The binder covers a patch of strands and a connecting loop on the ATP synthase epsilon chain from the Bacteroidota/Chlorobiota group, with the end of a helix at one edge. This surface mixes hydrophobic side chains with polar groups and several lysines.

Target sequence: MEQEKILDVEIVTPQMVIYEGKAQSVSVPGSKSPFQILNNHAPIVSTLDVGLTKIVDESGKLLLFATGSGFTEVHRNKISILVESAFDSAELNSEEIRSELAKAKELFKAQKTAEYEMAVLEIENKLKVAEKARN

Starting binder, a nanobody: QVQLVESGGGLVQAGGSLRLSCAASGFTFPIYGTHWYRQAPGKEREWVAAINGSGSSTHYADSVKGRFTISRDNAKNTVYLQMNSLKPEDTAVYYCNVLEILPDGDVDQYWGQGTQVTVSA

Folding the sequences together gives this model.
Amino acid sequence: MEQEKILDVEIVTPQMVIYEGKAQSVSVPGSKSPFQILNNHAPIVSTLDVGLTKIVDESGKLLLFATGSGFTEVHRNKISILVESAFDSAELNSEEIRSELAKAKELFKAQKTAEYEMAVLEIENKLKVAEKARN
Amino acid sequence: QVQLVESGGGLVQAGGSLRLSCAASGFTFPIYGTHWYRQAPGKEREWVAAINGSGSSTHYADSVKGRFTISRDNAKNTVYLQMNSLKPEDTAVYYCNVLEILPDGDVDQYWGQGTQVTVSA
């Protein structure tokens, strides 16, 4: 009964695996709205926006990740979160991120490209997640 | 208004015991679970123990297993951490972390202000 709620979860970027483990639940930043993935969920592939990914691990501990755009693939009890970037909130430093954000905003101000705009959004997300994790 | 009130910290000699309490109130939705974390000076916050909303499931960090016991009294909406065989290494501020189930089934968290535990040699 309780074992039917255990999920196998990975968060993967092009460079590395950021998280791999067992979880009781996963919440991802779906393009329409955040949604939660539970055991025996119907197979699904969904797009993800820049946002907050939450994992409740097998001990019931809440883990927060700042994740970029990507996809989630869900089949039975296996969930792959395939994103352009992912940062464990435990490794985020708000002062460093504020400096990074200021630089990204200056680049976007000087040249209004989609790439620079996305960079600002991703760094703003990192700051938001870092602050949520501490408060 | 959500309110978490930790209590029970203090100064104790090595080998002694303390019982911490986390009284929770003001939650609109059911509590998913409650955790204790601790943070020693100059160190990162570390997870200590967890109990789910019903009290049917508990988990412990290896460093405290066998010495600490988490429990709950649902009539008082209070979670306890019984700490036995205390060591100087257990010296830290202990934080209560309560997880609330949101209407969409997602989970969010609240932190208490912490209670100091000091274990003298």

Residues are numbered sequentially along each chain, not by an antibody scheme, and all mutations are in the binder. The structures and outcomes here are computed rather than measured, so real binding may differ.

Would G105N+D106I be a step backward for the starting binder?

Prediction: Yes, binding worsens greatly. In the binder's CDR3 loop, the Gly105 backbone hydrogen-bonds to target Gln36, while Asp106 bonds to target Ser27 and forms a salt bridge with Lys54. The variant has no reliable pose. Isoleucine cannot replace the charge, though losing the flexible glycine may also matter.

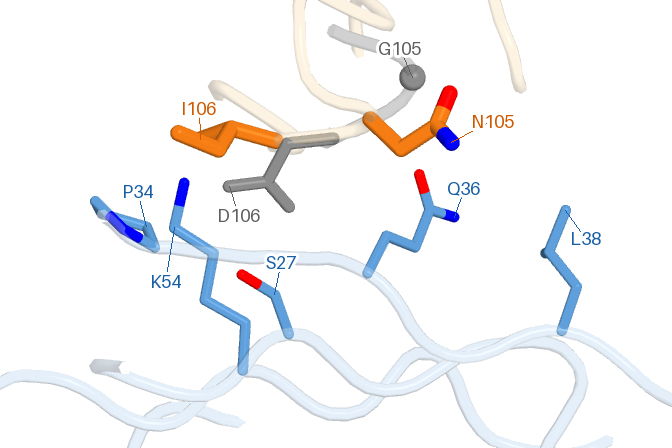
G105N+D106I laid onto the earlier pose, with old side chains gray, new ones orange, and target residues, including Ser27, Gln36 and Lys54, blue. The close-ups each come from a single predicted structure, whose polar contacts are dashed; a bond that most other predictions lack is treated as absent in the text.

How would you characterise the effect of N52S on binding?

Prediction: Strongly unfavourable. Asn52 in CDR2 has no steady contact with the target, yet with serine the binder cannot be placed confidently. The contacts do not explain this.

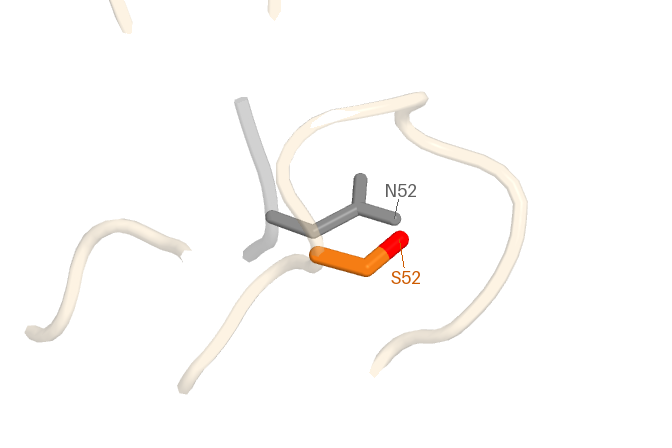
N52S, with no target residue close enough to draw.

Does V107Y reduce binding to the target?

Prediction: Yes, sharply. Val107 in CDR3 rests against target Val56 and makes a backbone hydrogen bond to Lys54. No convincing complex forms with tyrosine, perhaps because its ring is too bulky where the chains approach so closely.

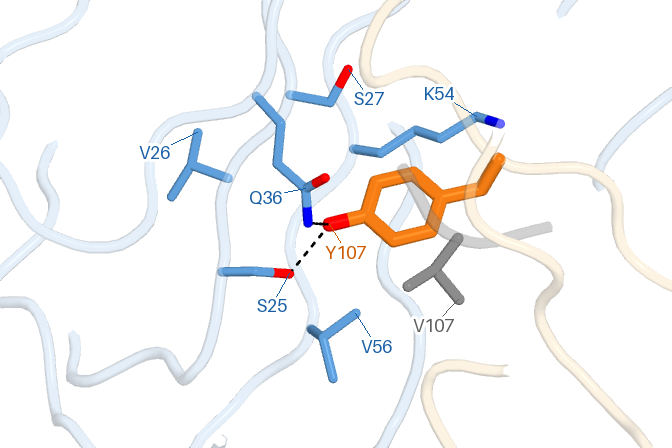
V107Y beside target Gln36, Lys54 and Val56.

Does Y32T+L99N+V107A make a better or a worse binder?

Prediction: A much worse binder, with no settled pose. Tyr32 in CDR1 hydrogen-bonds to target Gln24 and, like Val107, touches target Val56; Leu99 in CDR3 covers target Leu62. Smaller or more polar replacements plausibly weaken this hydrophobic packing, but no single mutation can be blamed.

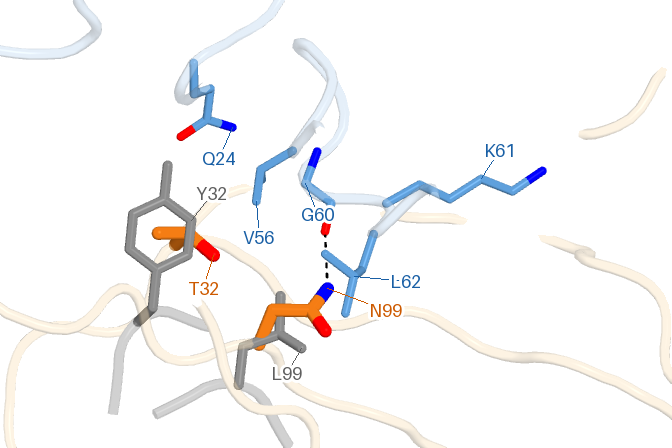
Y32T and L99N near target Gln24, Val56 and Leu62.

Is the D108E variant an improvement over the running best, still the starting design?

Prediction: No, it is a step backward. Asp108 in CDR3 forms a salt bridge with target Lys132, and with glutamate the pose becomes uncertain. The longer side chain keeps the charge, so the contacts offer no clear reason.

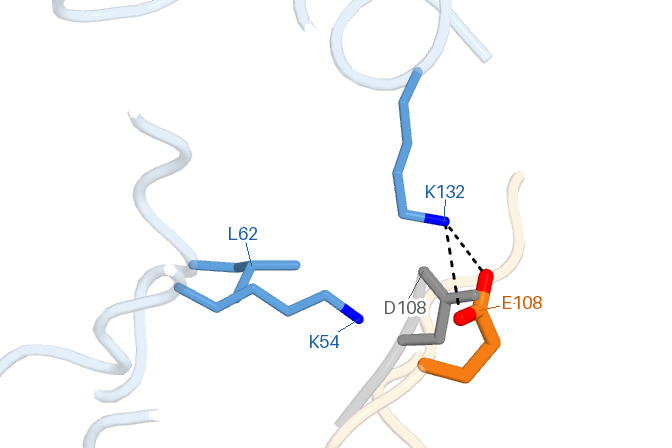
D108E near target Lys54, Leu62 and Lys132.

Which direction does binding move with G33W+I101L?

Prediction: Upward, and this variant becomes the running best. Neither original residue has a steady contact. Now Trp33 in CDR1 hydrogen-bonds to target Gln24 and lies against Gln24, Ser59 and Gly60, while Leu101 in CDR3 touches target Met1. Tryptophan's broad ring and hydrogen-bond donor seem suited to this polar surface, although either mutation could contribute.

Elsewhere, binder His59 gains a hydrogen bond to the backbone of target Glu58. Binder Asp106 loses its bond to target Ser27, and Asp108 its salt bridge to target Lys132.

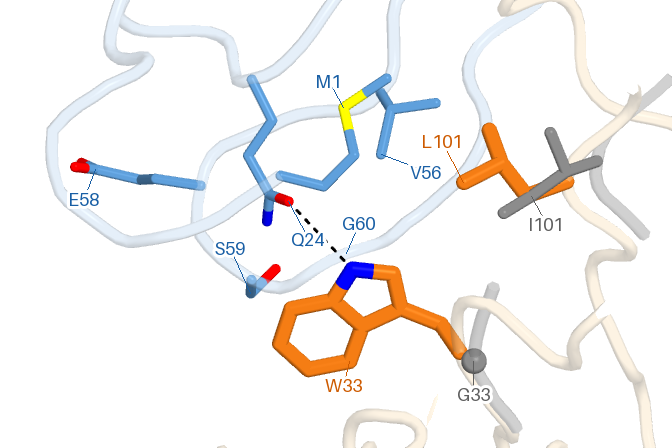
G33W+I101L with target Met1, Gln24, Ser59 and Gly60.

Would W33M+H59Y+L99V be a step backward for this binder?

Prediction: Yes, a large one, leaving no dependable pose. Methionine lacks the ring and donor that Trp33 offers target Gln24. Tyrosine may fit less well than His59 of CDR2 against target Glu58 and Ser59, and valine has less reach toward target Leu62. Any of these could be responsible.

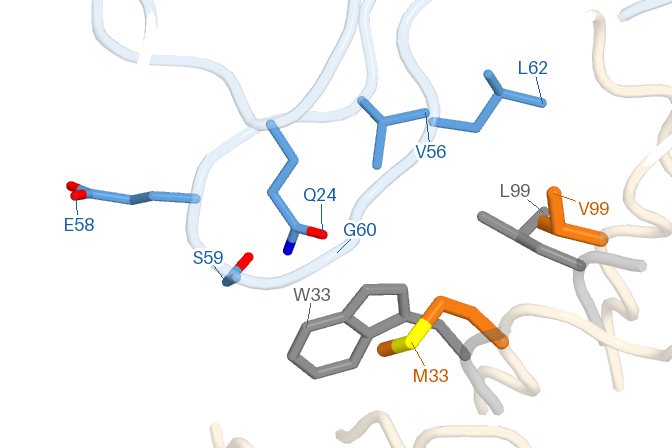
W33M and L99V near target Gln24, Ser59 and Leu62.

What effect does D104E have on binding?

Prediction: A neutral one, so Asp104 stays. Either acid at this CDR3 position only grazes target Gln36, which probably leaves the extra length little to disturb.

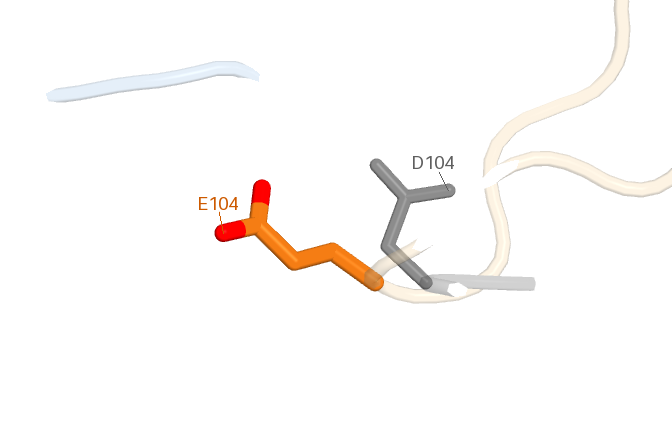
D104E, with no target residue within drawing distance.

Does L101V+G105K+V107P reduce binding?

Prediction: Yes, severely, and the binder finds no clear placement. In the running best, Leu101 touches target Met1, Gly105 bonds to target Gln36, and Val107 sits on target Val56 and Leu62 while its backbone bonds to Lys54. Proline restricts the backbone and lacks an amide hydrogen, so it may break that last bond, though its effect is not isolated.

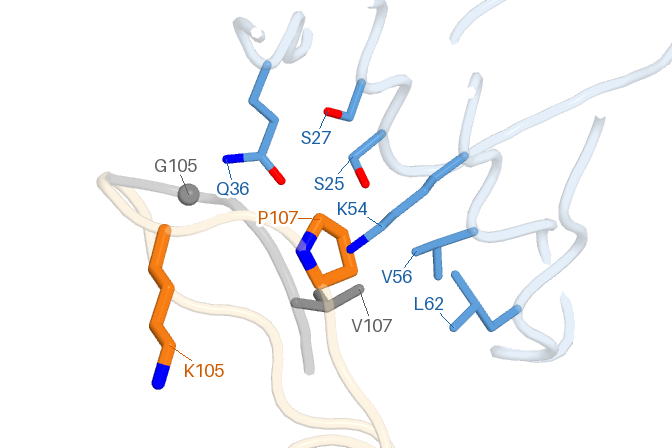
V107P and G105K near target Gln36, Lys54 and Val56.

Would you expect H59P+L99A to give a better or a worse binder?

Prediction: A far worse binder, without a trustworthy pose. Proline cannot mimic the histidine that bonds to target Glu58 and leans on Ser59. Alanine removes most of the side chain covering target Leu62. Two parts of the interface probably suffer together.

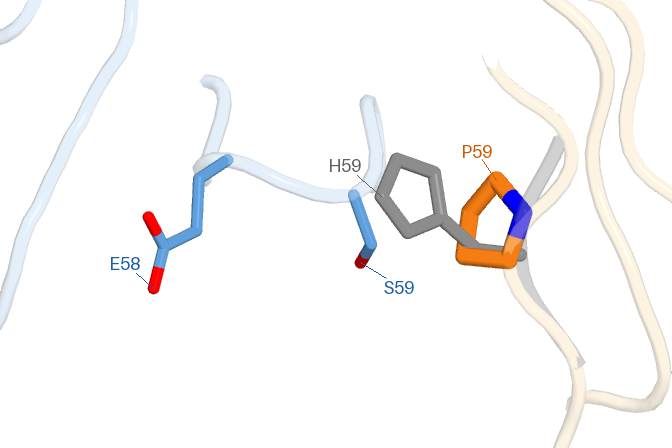
H59P laid onto the earlier pose beside target Glu58 and Ser59.

Is D106Y+D108S an improvement over the running best?

Prediction: No, it is a long step backward, and the pose is unresolved. Binder Asp106 forms a salt bridge with target Lys54, which Asp108 only brushes here. Removing both negative charges likely leaves that lysine without a partner.

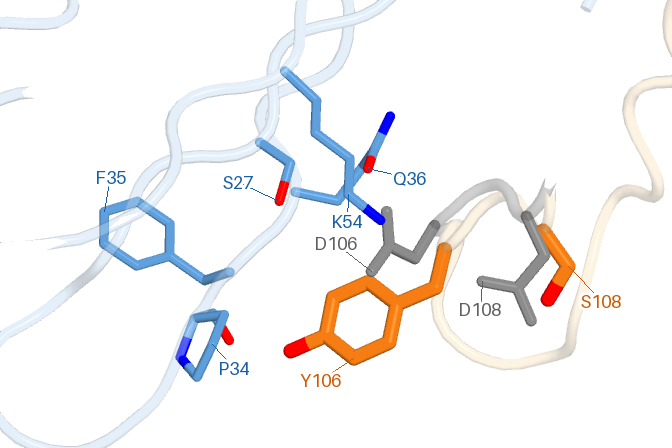
D106Y+D108S laid onto the earlier pose near target Ser27, Gln36 and Lys54.

Which way does binding move with Y32I?

Prediction: Upward, and the mutation is carried forward. Tyr32 bonds to target Gln24 and touches Val56, whereas Ile32 makes no lasting contact. Meanwhile, binder Asp108 gains a salt bridge with target Lys54. The benefit may be indirect, through how the loops settle, since the lost contacts cannot explain it.

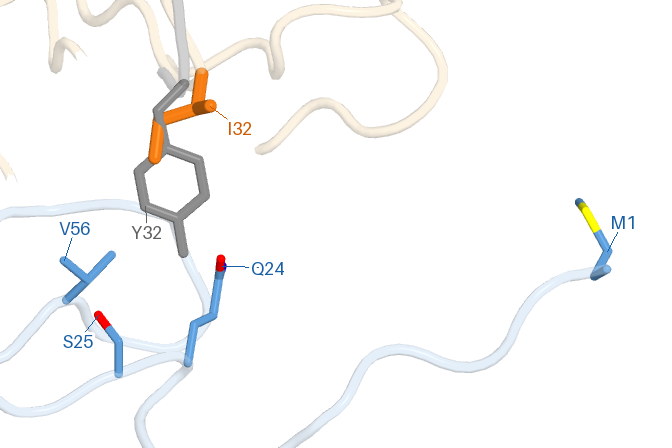
Y32I near target Gln24, Ser25 and Val56.

Would N52S be a step backward on this new background?

Prediction: No, more like standing still, and Asn52 is kept. Neither side chain steadily touches the target. The same mutation is predicted to be very damaging in the starting design, so an outcome can depend on the surrounding sequence.

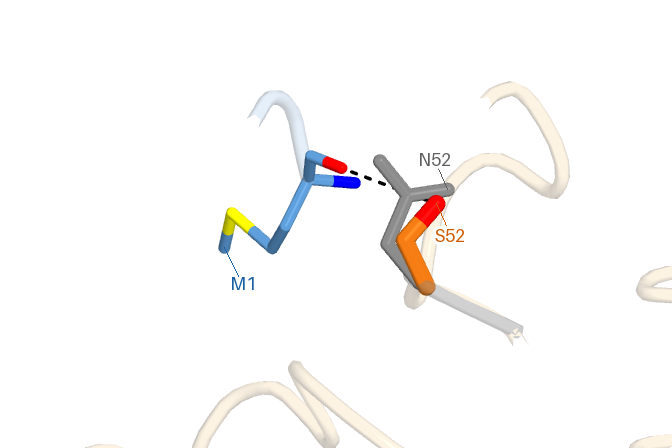
N52S with target Met1.

How would you describe the effect of A50K+D106A on binding?

Prediction: Highly unfavourable, with no well-defined complex. Binder Asp106 lies against target Gln36 and Lys54 and pairs with the lysine's charge, which alanine cannot do. In CDR2, Ala50 just reaches target Ser59, and a long, positive lysine may crowd that spot. Either change could account for the loss.

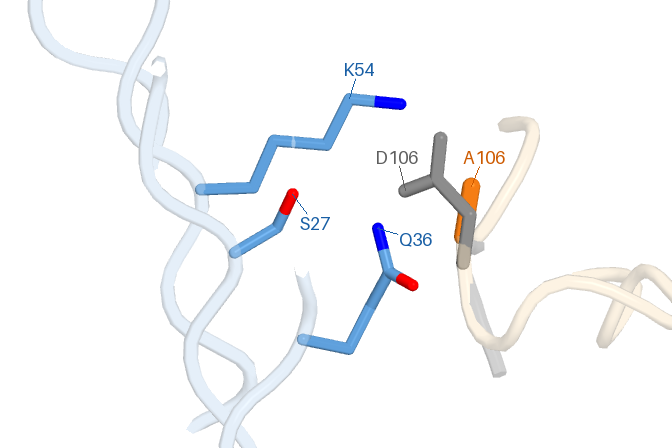
D106A laid onto the earlier pose with target Ser27, Gln36 and Lys54.

Does T34S+A50S+D108E reduce binding?

Prediction: No, it increases it, and all three mutations join the running best. Ser50 turns a glancing contact into a hydrogen bond with the backbone of target Ser59. Glu108 pairs with target Lys54 and Lys132, as Asp108 does in this comparison, and CDR1 position 34 has no steady contact either way. Binder Asp106 loses its packing against target Lys54.

The new hydroxyl at position 50 is a plausible source of the gain, but it is never tested alone. D108E, unfavourable by itself earlier, is at least tolerated in this company.

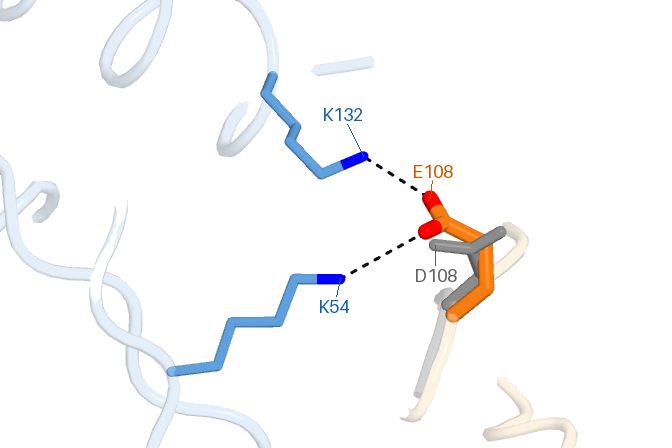
D108E with target Lys54 and Lys132.

Does Q109V turn this into a better or a worse binder?

Prediction: A much worse binder. Both glutamine and valine at this CDR3 position contact target Leu62, while binder Asp106 trades packing against target Gln36 for a hydrogen bond to Ser27. Valine's branching near the backbone might reshape the loop, but these modest contact changes hardly explain so large a drop.

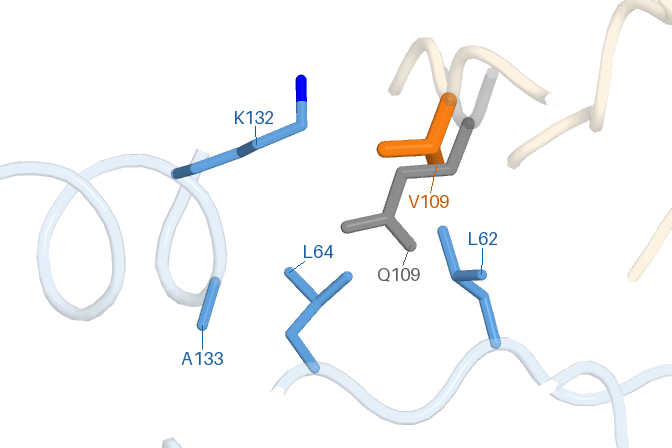
Q109V near target Leu62, Leu64 and Lys132.

Is N52L+Q109Y an improvement over the running best?

Prediction: No, it falls far behind. Leu52 gains a contact with target Glu2. Tyr109 keeps target Leu62, adds Leu64 and Lys132, and hydrogen-bonds to the Lys132 backbone. These additions leave the decline unexplained, and show that more contacts need not mean better predicted binding.

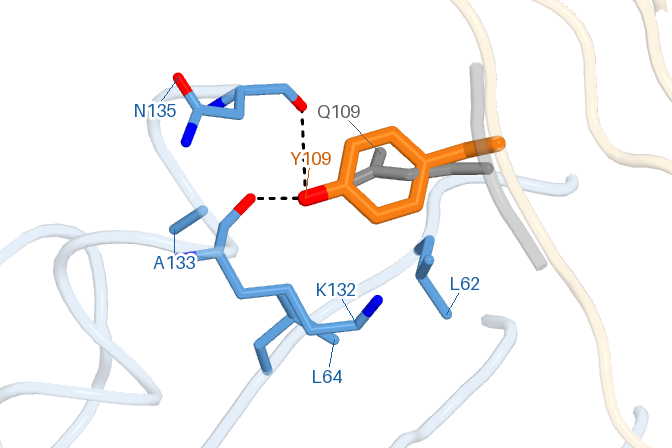
Q109Y with target Leu62, Leu64 and Lys132.

Which direction does binding move with W33G?

Prediction: Downward, so Trp33 stays. Glycine gives up the contacts with target Gln24 and Ser59 and scarcely meets Gly60, and the pose shifts. Binder Ser50 loses its bond to target Ser59, His59 its packing there, and Val107 its backbone bond to target Lys54.

Binder Ile32 now reaches target Gln24 and Val56, and binder Glu44 pairs with target Arg134, but these gains apparently do not compensate. This single reversal suggests that the tryptophan helps hold the wider interface in place.

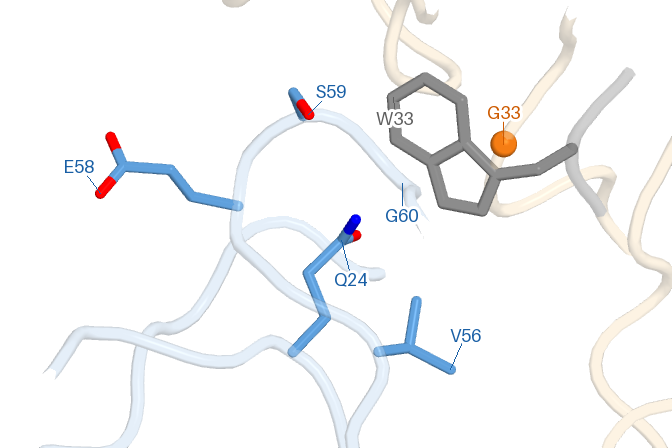
W33G near target Gln24, Ser59 and Gly60.

The best design overall carries Y32I+G33W+T34S+A50S+I101L+D108E. It is predicted to bind far better than the start, with a confidently modelled interface.

Final sequence: QVQLVESGGGLVQAGGSLRLSCAASGFTFPIIWSHWYRQAPGKEREWVASINGSGSSTHYADSVKGRFTISRDNAKNTVYLQMNSLKPEDTAVYYCNVLELLPDGDVEQYWGQGTQVTVSA

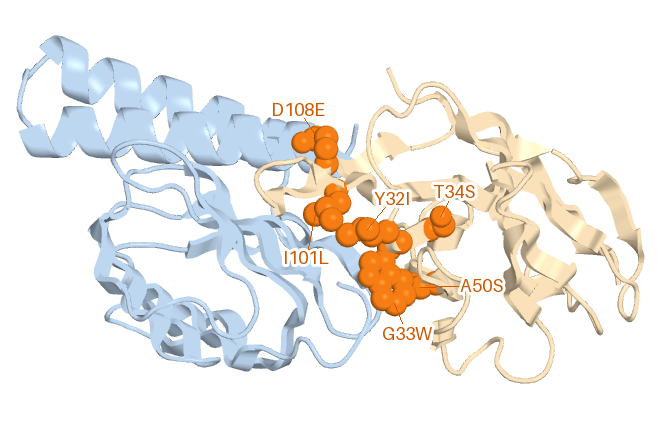
The whole final complex, with the target pale blue, the binder pale orange, and side chains that differ from the start as orange spheres.

The predictions favour a binder that covers target Gln24 and the loop from Ser59 to Lys61 with rings and hydrogen-bonding groups. Binder Trp33 has the most direct support. Beside it, the small Ser50 bonds to the loop's backbone and His59 packs against the loop; binder His35 and Trp47 also contact it, though neither is varied.

In CDR3, the predictions favour aliphatic Leu99 and Val107 over target Val56 and Leu62, with the Val107 backbone free to bond to target Lys54. They also favour acids at binder positions 106 and 108, facing target Lys54 and Lys132, and glutamine at 109. Avoid tyrosine at 107, valine at 109 and glycine at 33. Shrinking Leu99, replacing His59, removing the acids or introducing proline also looks risky, although that evidence comes only from combined mutations.